# Reading a nanobody interface on a Dabb family protein

The target is a Dabb family protein from Nitriliruptor, and the binder is a nanobody; residues are numbered sequentially along each chain.

Target sequence: MIRHLVFFTARDPADLPTMRATFATLAAIPGVRGFEVGVNTRSDERTDDEPDLVVHAVLDDADALAAYKAHPIYQRSIAVVRPLRELRVAVDYEVDAPAPPPPTPPPPAS

Starting nanobody sequence: EVQLVESGGGVVQPGGSLRLSCVASRIDSSLDLMAWYRQTPGNQRDWLATIDYFGFTAYADSVKGRFTVSRDNAKNTVYLQMNSLRPEDTALYYCRDSTHKYWGQGTLVTVSS

Predicted structure:
């Protein structure tokens, strides 16, 4: 499986909500196995290059990643975000396919 | 140079409706990305909704289902229809041209009995 992580900064922080909402639409692209848009909590001491957002997508393989990037939703997201962002750093890496998820654990005893 | 003028603010009772307008003096329709924000005294501007040229929309959770953003490209105008208004919606409402990074002057909405 492939993990596709993309880190962004916004040119103007006022546009972060638009960027987040735009990236959230990527979850609807066929073949996405897991998806998350994260906001940096700034728990570490901030530097000038600290990212504002991370987009995390889980895809089956390189062909799935290529299809994800080619999808019209992805292309529209690029067009919306490009004038709003300053930094874009992408990391792609492979991991073994995870084991099937365990059954939902029972709720905690009250 | 882009100038943004908001209008349609006023005083309304809880449960009421208002329609805000934002008129832009110049919009490049291929690049226009417009948004609505609101601000209460002493606080940052809160994002409410975004609309792109092709009519894609997104909303903050606090207003989803109550507010609707729309546009009329022939008139260079973006609208915010606000329904089911609550006292906590009382604020100064701004439109933003996110593409060119301009703000309007704001229009005041007051929701009170």
């Amino acid at each position: 499986m492939i993990r596709h992580l993309v880190f962004f900064t916004a040119r103007d922080p006022a546009d972060l909500p638009t960027m987040r909402a735009t990236f959230a639409t990527l979850a609807a692209i066929p073949g996405v196995r897991g998806f998350e848009v994260g906001v940096n909590t700034r728990s570490d001491e901030r530097t000038d290059d600290e990212p504002d957002l991370v987009v995390h997508a889980v895809l089956d393989d390189a062909d799935a990643l290529a299809a994800y990037k080619a999808h019209p939703i992805y292309q529209r997201s690029i067009a919306v975000v490009r004038p709003l962002r300053e930094l874009r750093v992408a990391v792609d890496y492979e991991v073994d396919a995870p084991a099937p998820p365990p059954p939902t654990p029972p709720p905690p005893a009250s | 140079e882009v100038q943004l003028v908001e209008s349609g603010g006023g005083v309304v009772q809880p449960g009421g409706s208002l329609r805000l307008s934002c008129v832009a003096s110049r919009i490049d329709s291929s690049l226009d990305l417009m948004a609505w924000y609101r601000q209460t005294p002493g606080n940052q501007r809160d994002w409410l909704a975004t609309i792109d040229y092709f009519g894609f929309t997104a909303y903050a959770d606090s207003v989803k289902g109550r507010f609707t953003v729309s546009r009329d490209n022939a008139k260079n105008t973006v609208y915010l229809q606000m329904n089911s208004l609550r006292p906590e919606d009382t604020a100064l409402y701004y439109c933003r041209d996110s593409t060119h990074k301009y703000w309007g002057q704001g229009t005041l909405v007051t929701v009170s009995s």

Every structure and every outcome described here comes from computation, not from a laboratory measurement.

## CDR3 and CDR1 against the D12 and D15 region

Trial 1 combines S98G and K101Y, both in CDR3 of the binder. In the starting design, S98 hydrogen-bonds to the target's D15, while K101 forms a salt bridge with D15 and packs against R11. Scored against the best design so far, the variant is predicted to bind far worse. The model does not settle on a reliable placement, so no new contacts can be read. One plausible factor is that tyrosine gives up the positive charge that K101 holds near D15, but the two mutations are not separated.

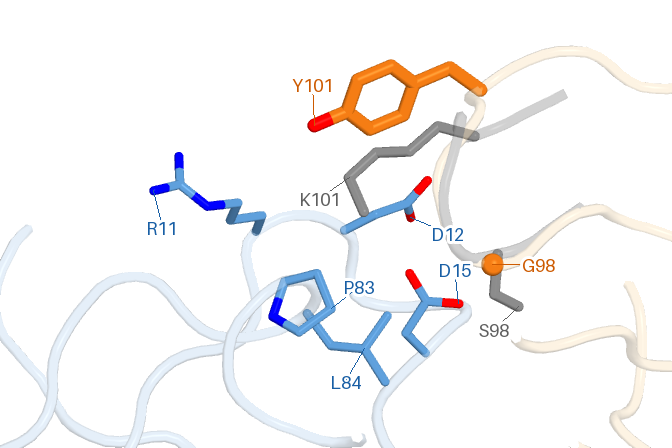
Close-up of K101Y and S98G laid onto the earlier design's pose, with the old side chain in gray, the new one in orange, and target residues R11, D12, D15, P83 and L84 in blue. Dashes in these pictures mark polar contacts in a single prediction; the text follows the consensus of the predictions, so the two can differ.

Trial 2 pairs L33F in CDR1 with R96I in CDR3. L33 packs against T18, V80 and L84 of the target, and R96 makes salt bridges with D12 and D15. If both mutations are made, binding is likely to be much poorer. The variant's pose is too uncertain to interpret. The likeliest cost is at position 96, where isoleucine has no charge to offer two acidic residues, though L33F may contribute.

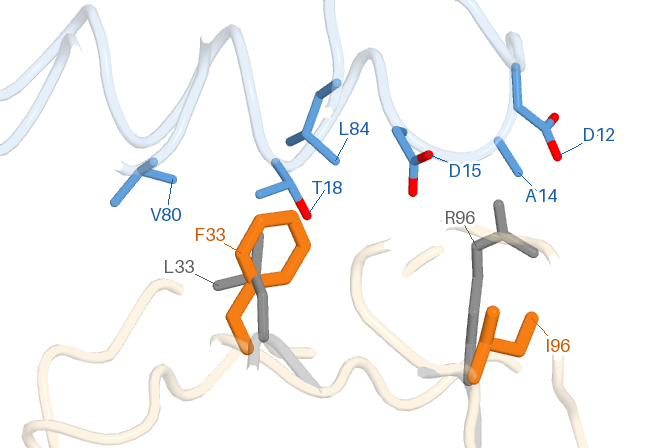
Close-up of L33F and R96I laid onto the earlier design's pose, with target residues D12, A14, D15, T18, V80 and L84.

Trial 3 brings together G55S in CDR2 and S98K in CDR3. G55 has no steady contact with the target; S98 has its hydrogen bond to D15. The calculations indicate that this pair strongly disfavors complex formation. Again there is no dependable pose to inspect. A lysine near D15 looks favorable on charge alone, so its much greater size is the more likely difficulty, if S98K is the cause at all.

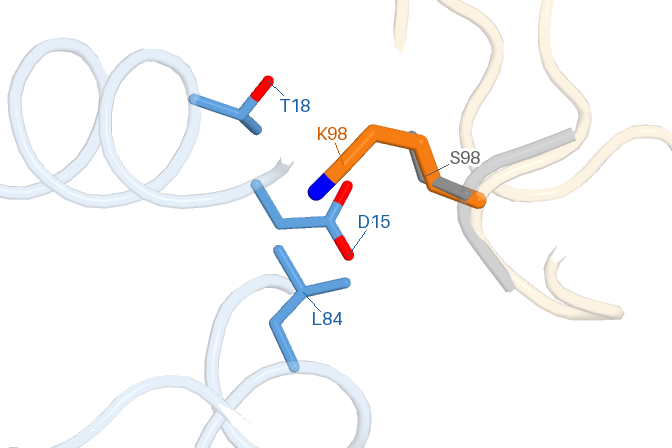
Close-up of S98K laid onto the earlier design's pose, with target residues D15, T18 and L84.

## CDR2 facing R76, with CDR1 and CDR3 alongside

Trial 4 makes D52N and F54Y, both in CDR2. D52 forms a salt bridge with the target's R76, and F54 makes only marginal contact with the same residue. The double mutant is predicted to be a far weaker binder than the best design so far. Its placement on the target cannot be trusted in detail. Asparagine is close to aspartate in size but neutral, so losing the attraction to R76 is a reasonable suspect.

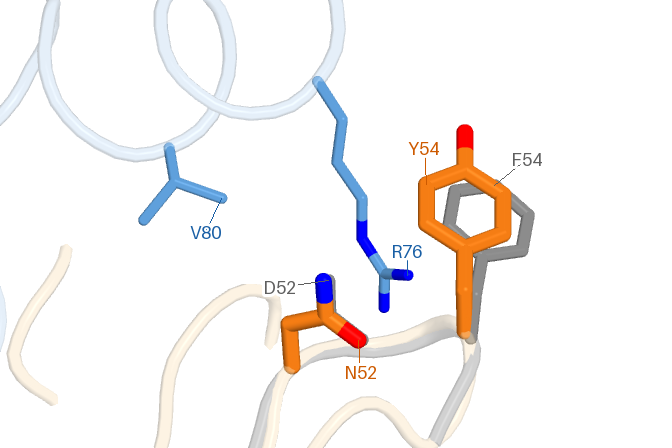
Close-up of D52N and F54Y laid onto the earlier design's pose, with target residues R76 and V80.

Trial 5 combines L33M in CDR1 with S98R in CDR3. L33 still packs on T18, V80 and L84, and S98 still hydrogen-bonds to D15. Scored against the best design so far, the variant's predicted binding is far worse. The model offers no firm view of where the new side chains go. Methionine is also hydrophobic, so the bulk of arginine in place of a small serine may matter more, but this trial cannot tell them apart.

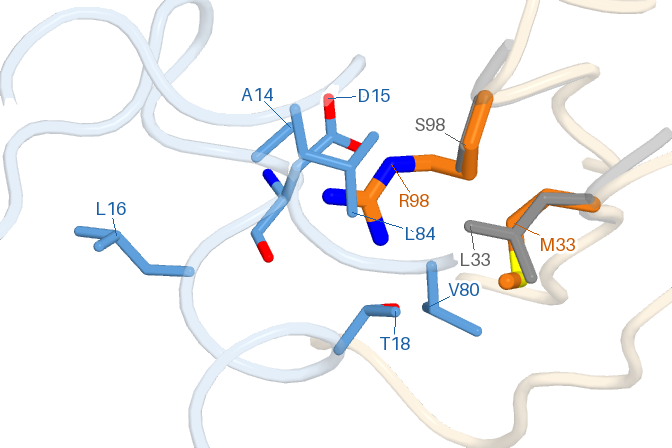
Close-up of L33M and S98R laid onto the earlier design's pose, with target residues A14, D15, L16, T18, V80 and L84.

Trial 6 tests D52S with S98Y. The residues replaced are the CDR2 partner of R76 and the CDR3 partner of D15. If these mutations are made together, binding is expected to be much poorer. No contacts can be assigned with confidence. Serine, like asparagine, leaves R76 without a negatively charged partner, which may account for part of the loss; the large tyrosine at 98 may account for the rest.

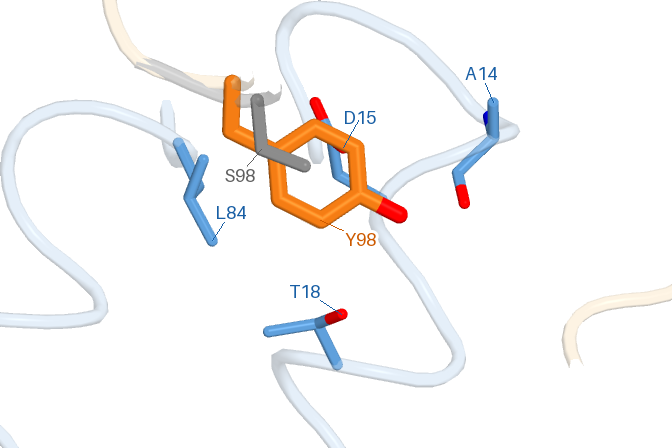
Close-up of S98Y laid onto the earlier design's pose, with target residues A14, D15, T18 and L84.

Trial 7 returns to D52N, now alongside G55P. D52 has its salt bridge with R76, and G55 has no steady target contact. The calculations indicate that the pair disfavors complex formation, plainly though not drastically. This time the pose is readable: N52 packs against V80 instead of pairing with R76, and P55 still touches nothing steadily. The lost salt bridge is the visible change and probably a cost, although proline could also alter the loop.

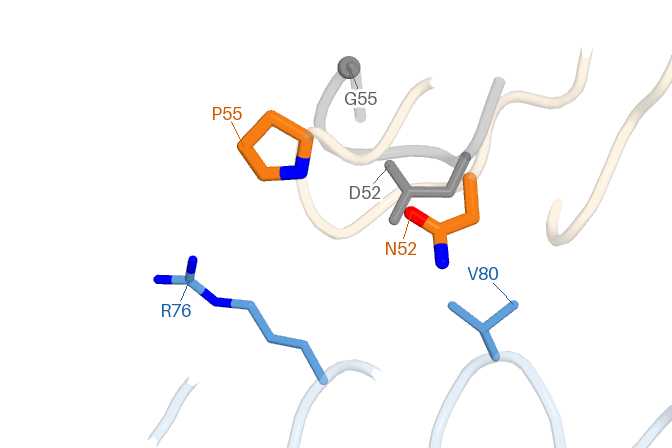
Close-up of D52N and G55P, with target residues R76 and V80.

## CDR3 beside P83 and R11

Trial 8 introduces D28I in CDR1 and T99I in CDR3. Neither D28 nor T99 has a steady contact with the target. The variant is predicted to be a stronger binder than the best design so far, so both mutations are carried forward. I28 still makes no steady contact, but I99 now packs against P83. A larger hydrophobic side chain beside proline is a likely source of the gain, though D28I has not been tested apart from it.

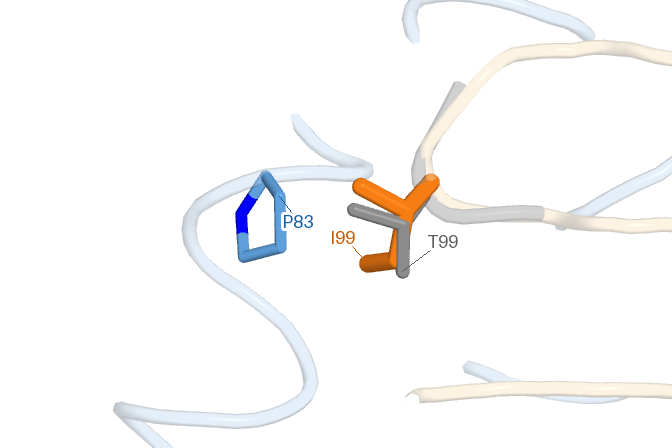
Close-up of T99I, with target residue P83.

Trial 9 applies R96Y and I99M to that improved design. R96 holds its salt bridges with D12 and D15, and I99 packs on P83. Scored against the best design so far, the variant is predicted to bind far worse. The pose is not reliable enough to show what replaces those contacts. Tyrosine, like isoleucine in trial 2, cannot supply the positive charge that faces the two aspartates, which is the simplest explanation.

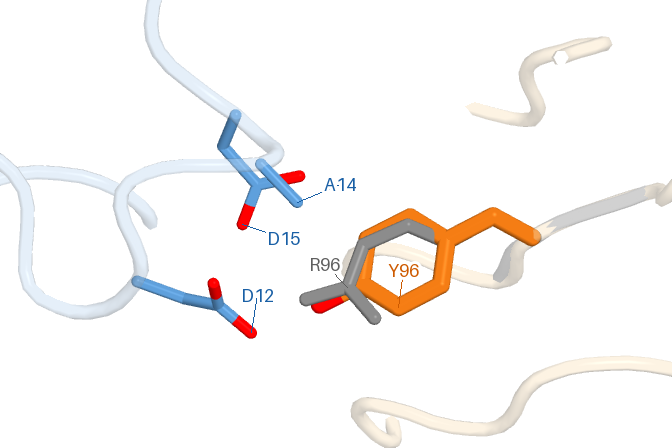
Close-up of R96Y laid onto the earlier design's pose, with target residues D12, A14 and D15.

Trial 10 makes M34V in CDR1 and K101R in CDR3. M34 has no steady target contact, while K101 forms its salt bridge with D15. With both mutations, binding is likely to be better, and both are kept. Yet R101 now lies near the target's R11, a like charge, with no salt bridge to D15 in the predicted pose. The gains appear in CDR2: D52 packs on V80, and F54 on A79 and V80. Those added contacts may explain the result; the contacts at 101 do not.

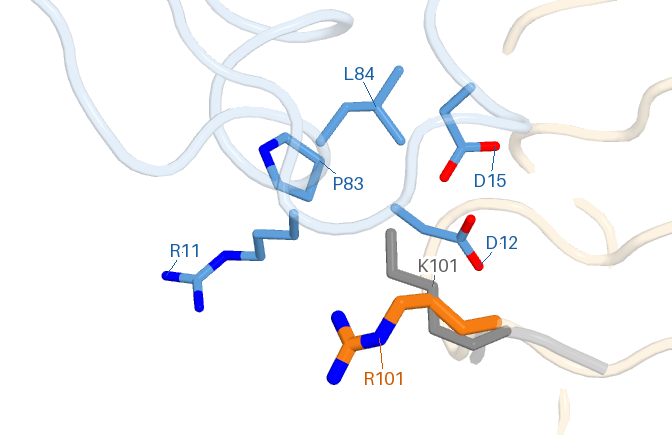
Close-up of K101R, with target residues R11, D12, D15, P83 and L84.

## CDR2 along T18, A21 and R76

Trial 11 changes two CDR2 residues, T50V and F56T. T50 both hydrogen-bonds to and packs on the target's T18, and F56 packs on R76. The calculations indicate that this combination strongly disfavors complex formation. The model gives no trustworthy pose. Valine resembles threonine in shape but lacks its hydroxyl, and threonine is far smaller than phenylalanine, so either change could remove a useful contact.

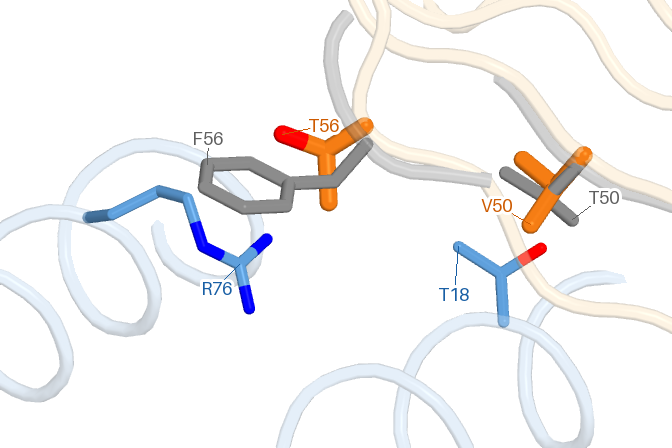
Close-up of F56T and T50V laid onto the earlier design's pose, with target residues T18 and R76.

Trial 12 joins T50S to R96N. T50 makes its paired contacts with T18, and R96 its salt bridges with D12 and D15. The double mutant is predicted to be a much weaker binder than the best design so far. Its contacts remain unresolved. Serine keeps a hydroxyl, whereas asparagine loses arginine's charge, so R96N is the likelier culprit, without proof.

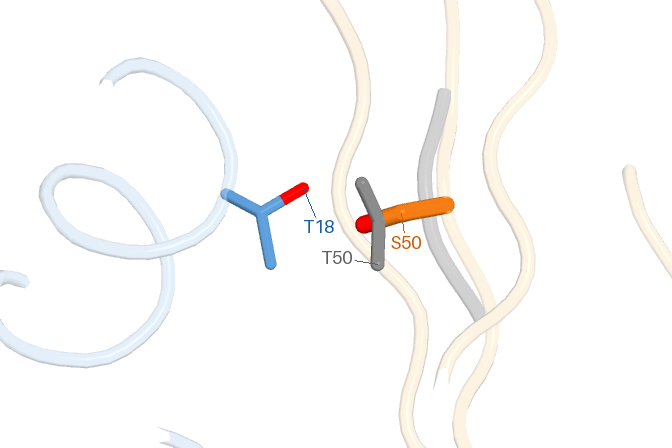
Close-up of T50S laid onto the earlier design's pose, with target residue T18.

Trial 13 combines A58V in CDR2 with H100R in CDR3. A58 only grazes A21 of the target, and H100 has no steady contact. Scored against the best design so far, the variant's predicted binding is better, and both mutations are carried forward. V58 packs properly on A21, while R100 still touches nothing steadily. Nearby, W47 gains packing and a hydrogen bond with T18, and F56 reaches T22, while D52 loses V80 and F54 loses R76 and A79. Valine's extra hydrophobic bulk probably helps.

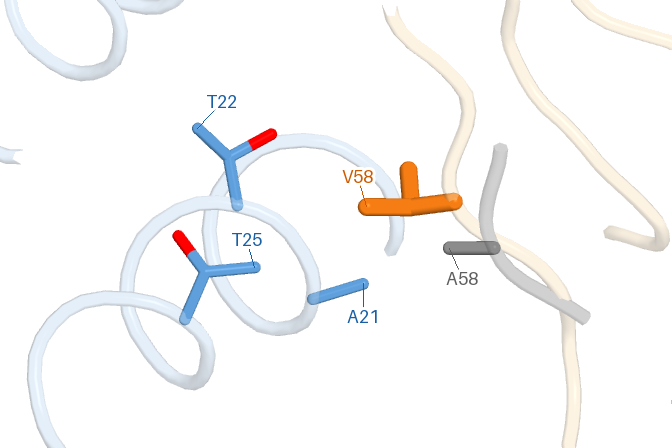
Close-up of A58V, with target residues A21, T22 and T25.

Trial 14 makes T50H and V58L. T50 hydrogen-bonds to and packs on T18, and V58 packs on A21. If both are changed, binding is likely to be poorer. H50 keeps the packing on T18 but not the hydrogen bond; L58 reaches both A21 and T25. D52 and F54 regain contacts, but W47 no longer packs on T18, and F56 leaves T22 and T25. The larger histidine may disturb this packing, though V58L could share the blame.

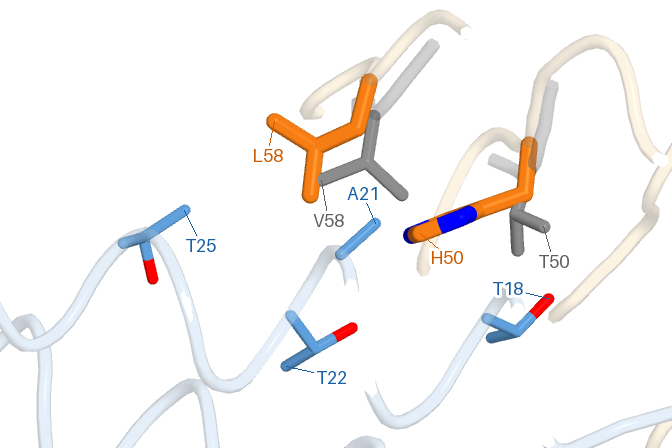
Close-up of V58L and T50H, with target residues T18, A21, T22 and T25.

## CDR1 and CDR3 around R11 and D15

Trial 15 applies V34M and R101K, restoring the earlier residues at both positions. V34 has no steady contact, and R101 sits near the like-charged R11. The calculations indicate that the pair is neutral toward complex formation, so the best design so far stands. K101 recovers a salt bridge with D15 and packs on D12, yet no net gain is predicted. The contacts do not explain why.

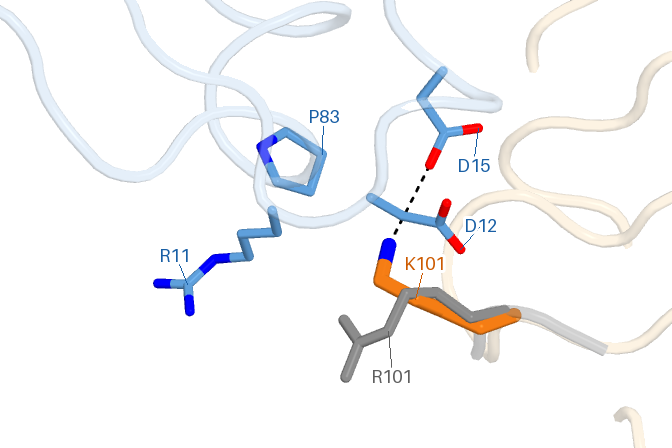
Close-up of R101K, with target residues R11, D12, D15 and P83.

Trial 16 pairs D32E in CDR1 with S98P in CDR3. D32 has no steady target contact; S98 hydrogen-bonds to D15. The variant is predicted to bind about as well as the best design so far, and is not adopted. E32 remains without contact, and P98 makes only slight contact with D15 and L84. The S98 hydrogen bond therefore seems dispensable, at least in this pairing.

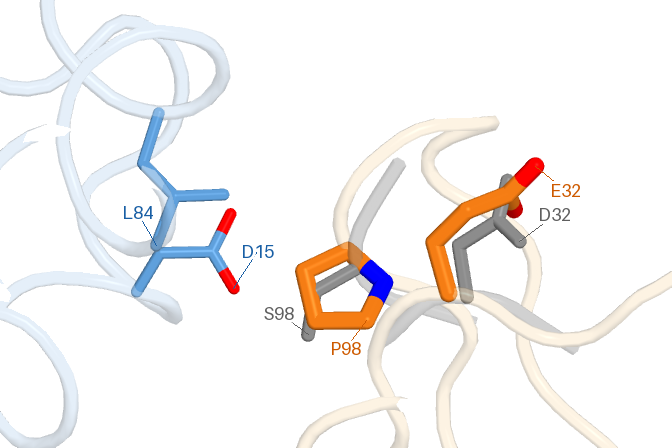
Close-up of S98P and D32E, with target residues D15 and L84.

Trial 17 makes S30R in CDR1 and R101G in CDR3. S30 has no steady contact, and R101 lies close to R11. Scored against the best design so far, the variant's predicted binding is equivalent, so neither mutation is kept. R30 and G101 both lack steady contacts. Removing a side chain that faces a like charge may cost little.

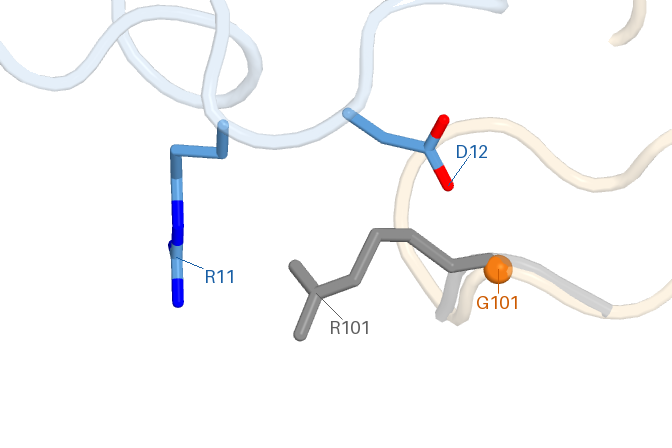
Close-up of R101G, with target residues R11 and D12.

Trial 18 combines T50Y and S98R. T50 again has its hydrogen bond and packing with T18, and S98 its hydrogen bond to D15. With both mutations, binding is likely to be much poorer. No reliable pose emerges. Both replacements are far larger than the originals, so crowding is a reasonable inference, but neither is isolated.

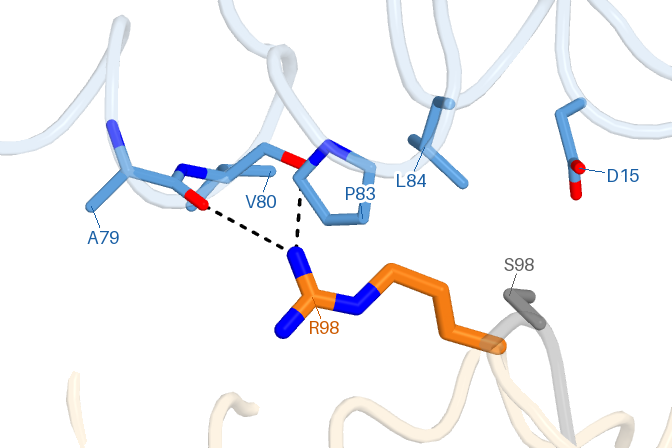
Close-up of S98R laid onto the earlier design's pose, with target residues D15, A79, V80, P83 and L84.

## The complete interface

The overall best is the design from trial 13, carrying D28I, M34V, A58V, T99I, H100R and K101R. It is predicted to bind far better than the starting design.

Final nanobody sequence: EVQLVESGGGVVQPGGSLRLSCVASRIISSLDLVAWYRQTPGNQRDWLATIDYFGFTVYADSVKGRFTVSRDNAKNTVYLQMNSLRPEDTALYYCRDSIRRYWGQGTLVTVSS

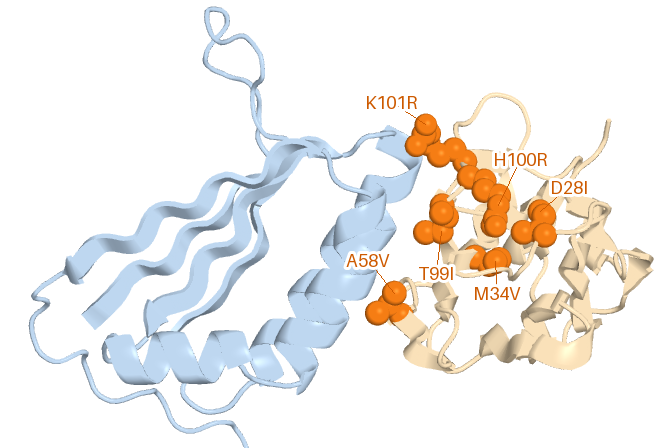
The whole final complex, with the target in pale blue, the binder in pale orange, and the side chains that differ from the start as orange spheres.

## What this target wants from a binder

The predictions favor a positive charge at binder position 96, facing D12 and D15. Isoleucine, tyrosine and asparagine all accompany large predicted losses there, though always with a second mutation.

They also favor threonine at 50, whose small side chain both hydrogen-bonds to and packs on T18. Valine, serine, histidine and tyrosine all appear in weaker variants, again never alone. Around it, hydrophobic side chains suit the helical surface: L33 on V80 and L84, W47 on P17, T18 and A21, F56 across T22, T25, R76 and V80, V58 on A21, and I99 on P83. Bigger is not reliably better, since L58 gains a contact in a variant that loses overall.

At 98, serine or proline is tolerated, while lysine, arginine and tyrosine are best avoided; glycine also appears in a losing pair. Position 101 accepts lysine, arginine or glycine, so a salt bridge there looks optional. At 52, aspartate is the cautious choice: neutral replacements accompany losses in the early design, but its salt bridge with R76 is not among the final design's main contacts, so its later importance is unclear.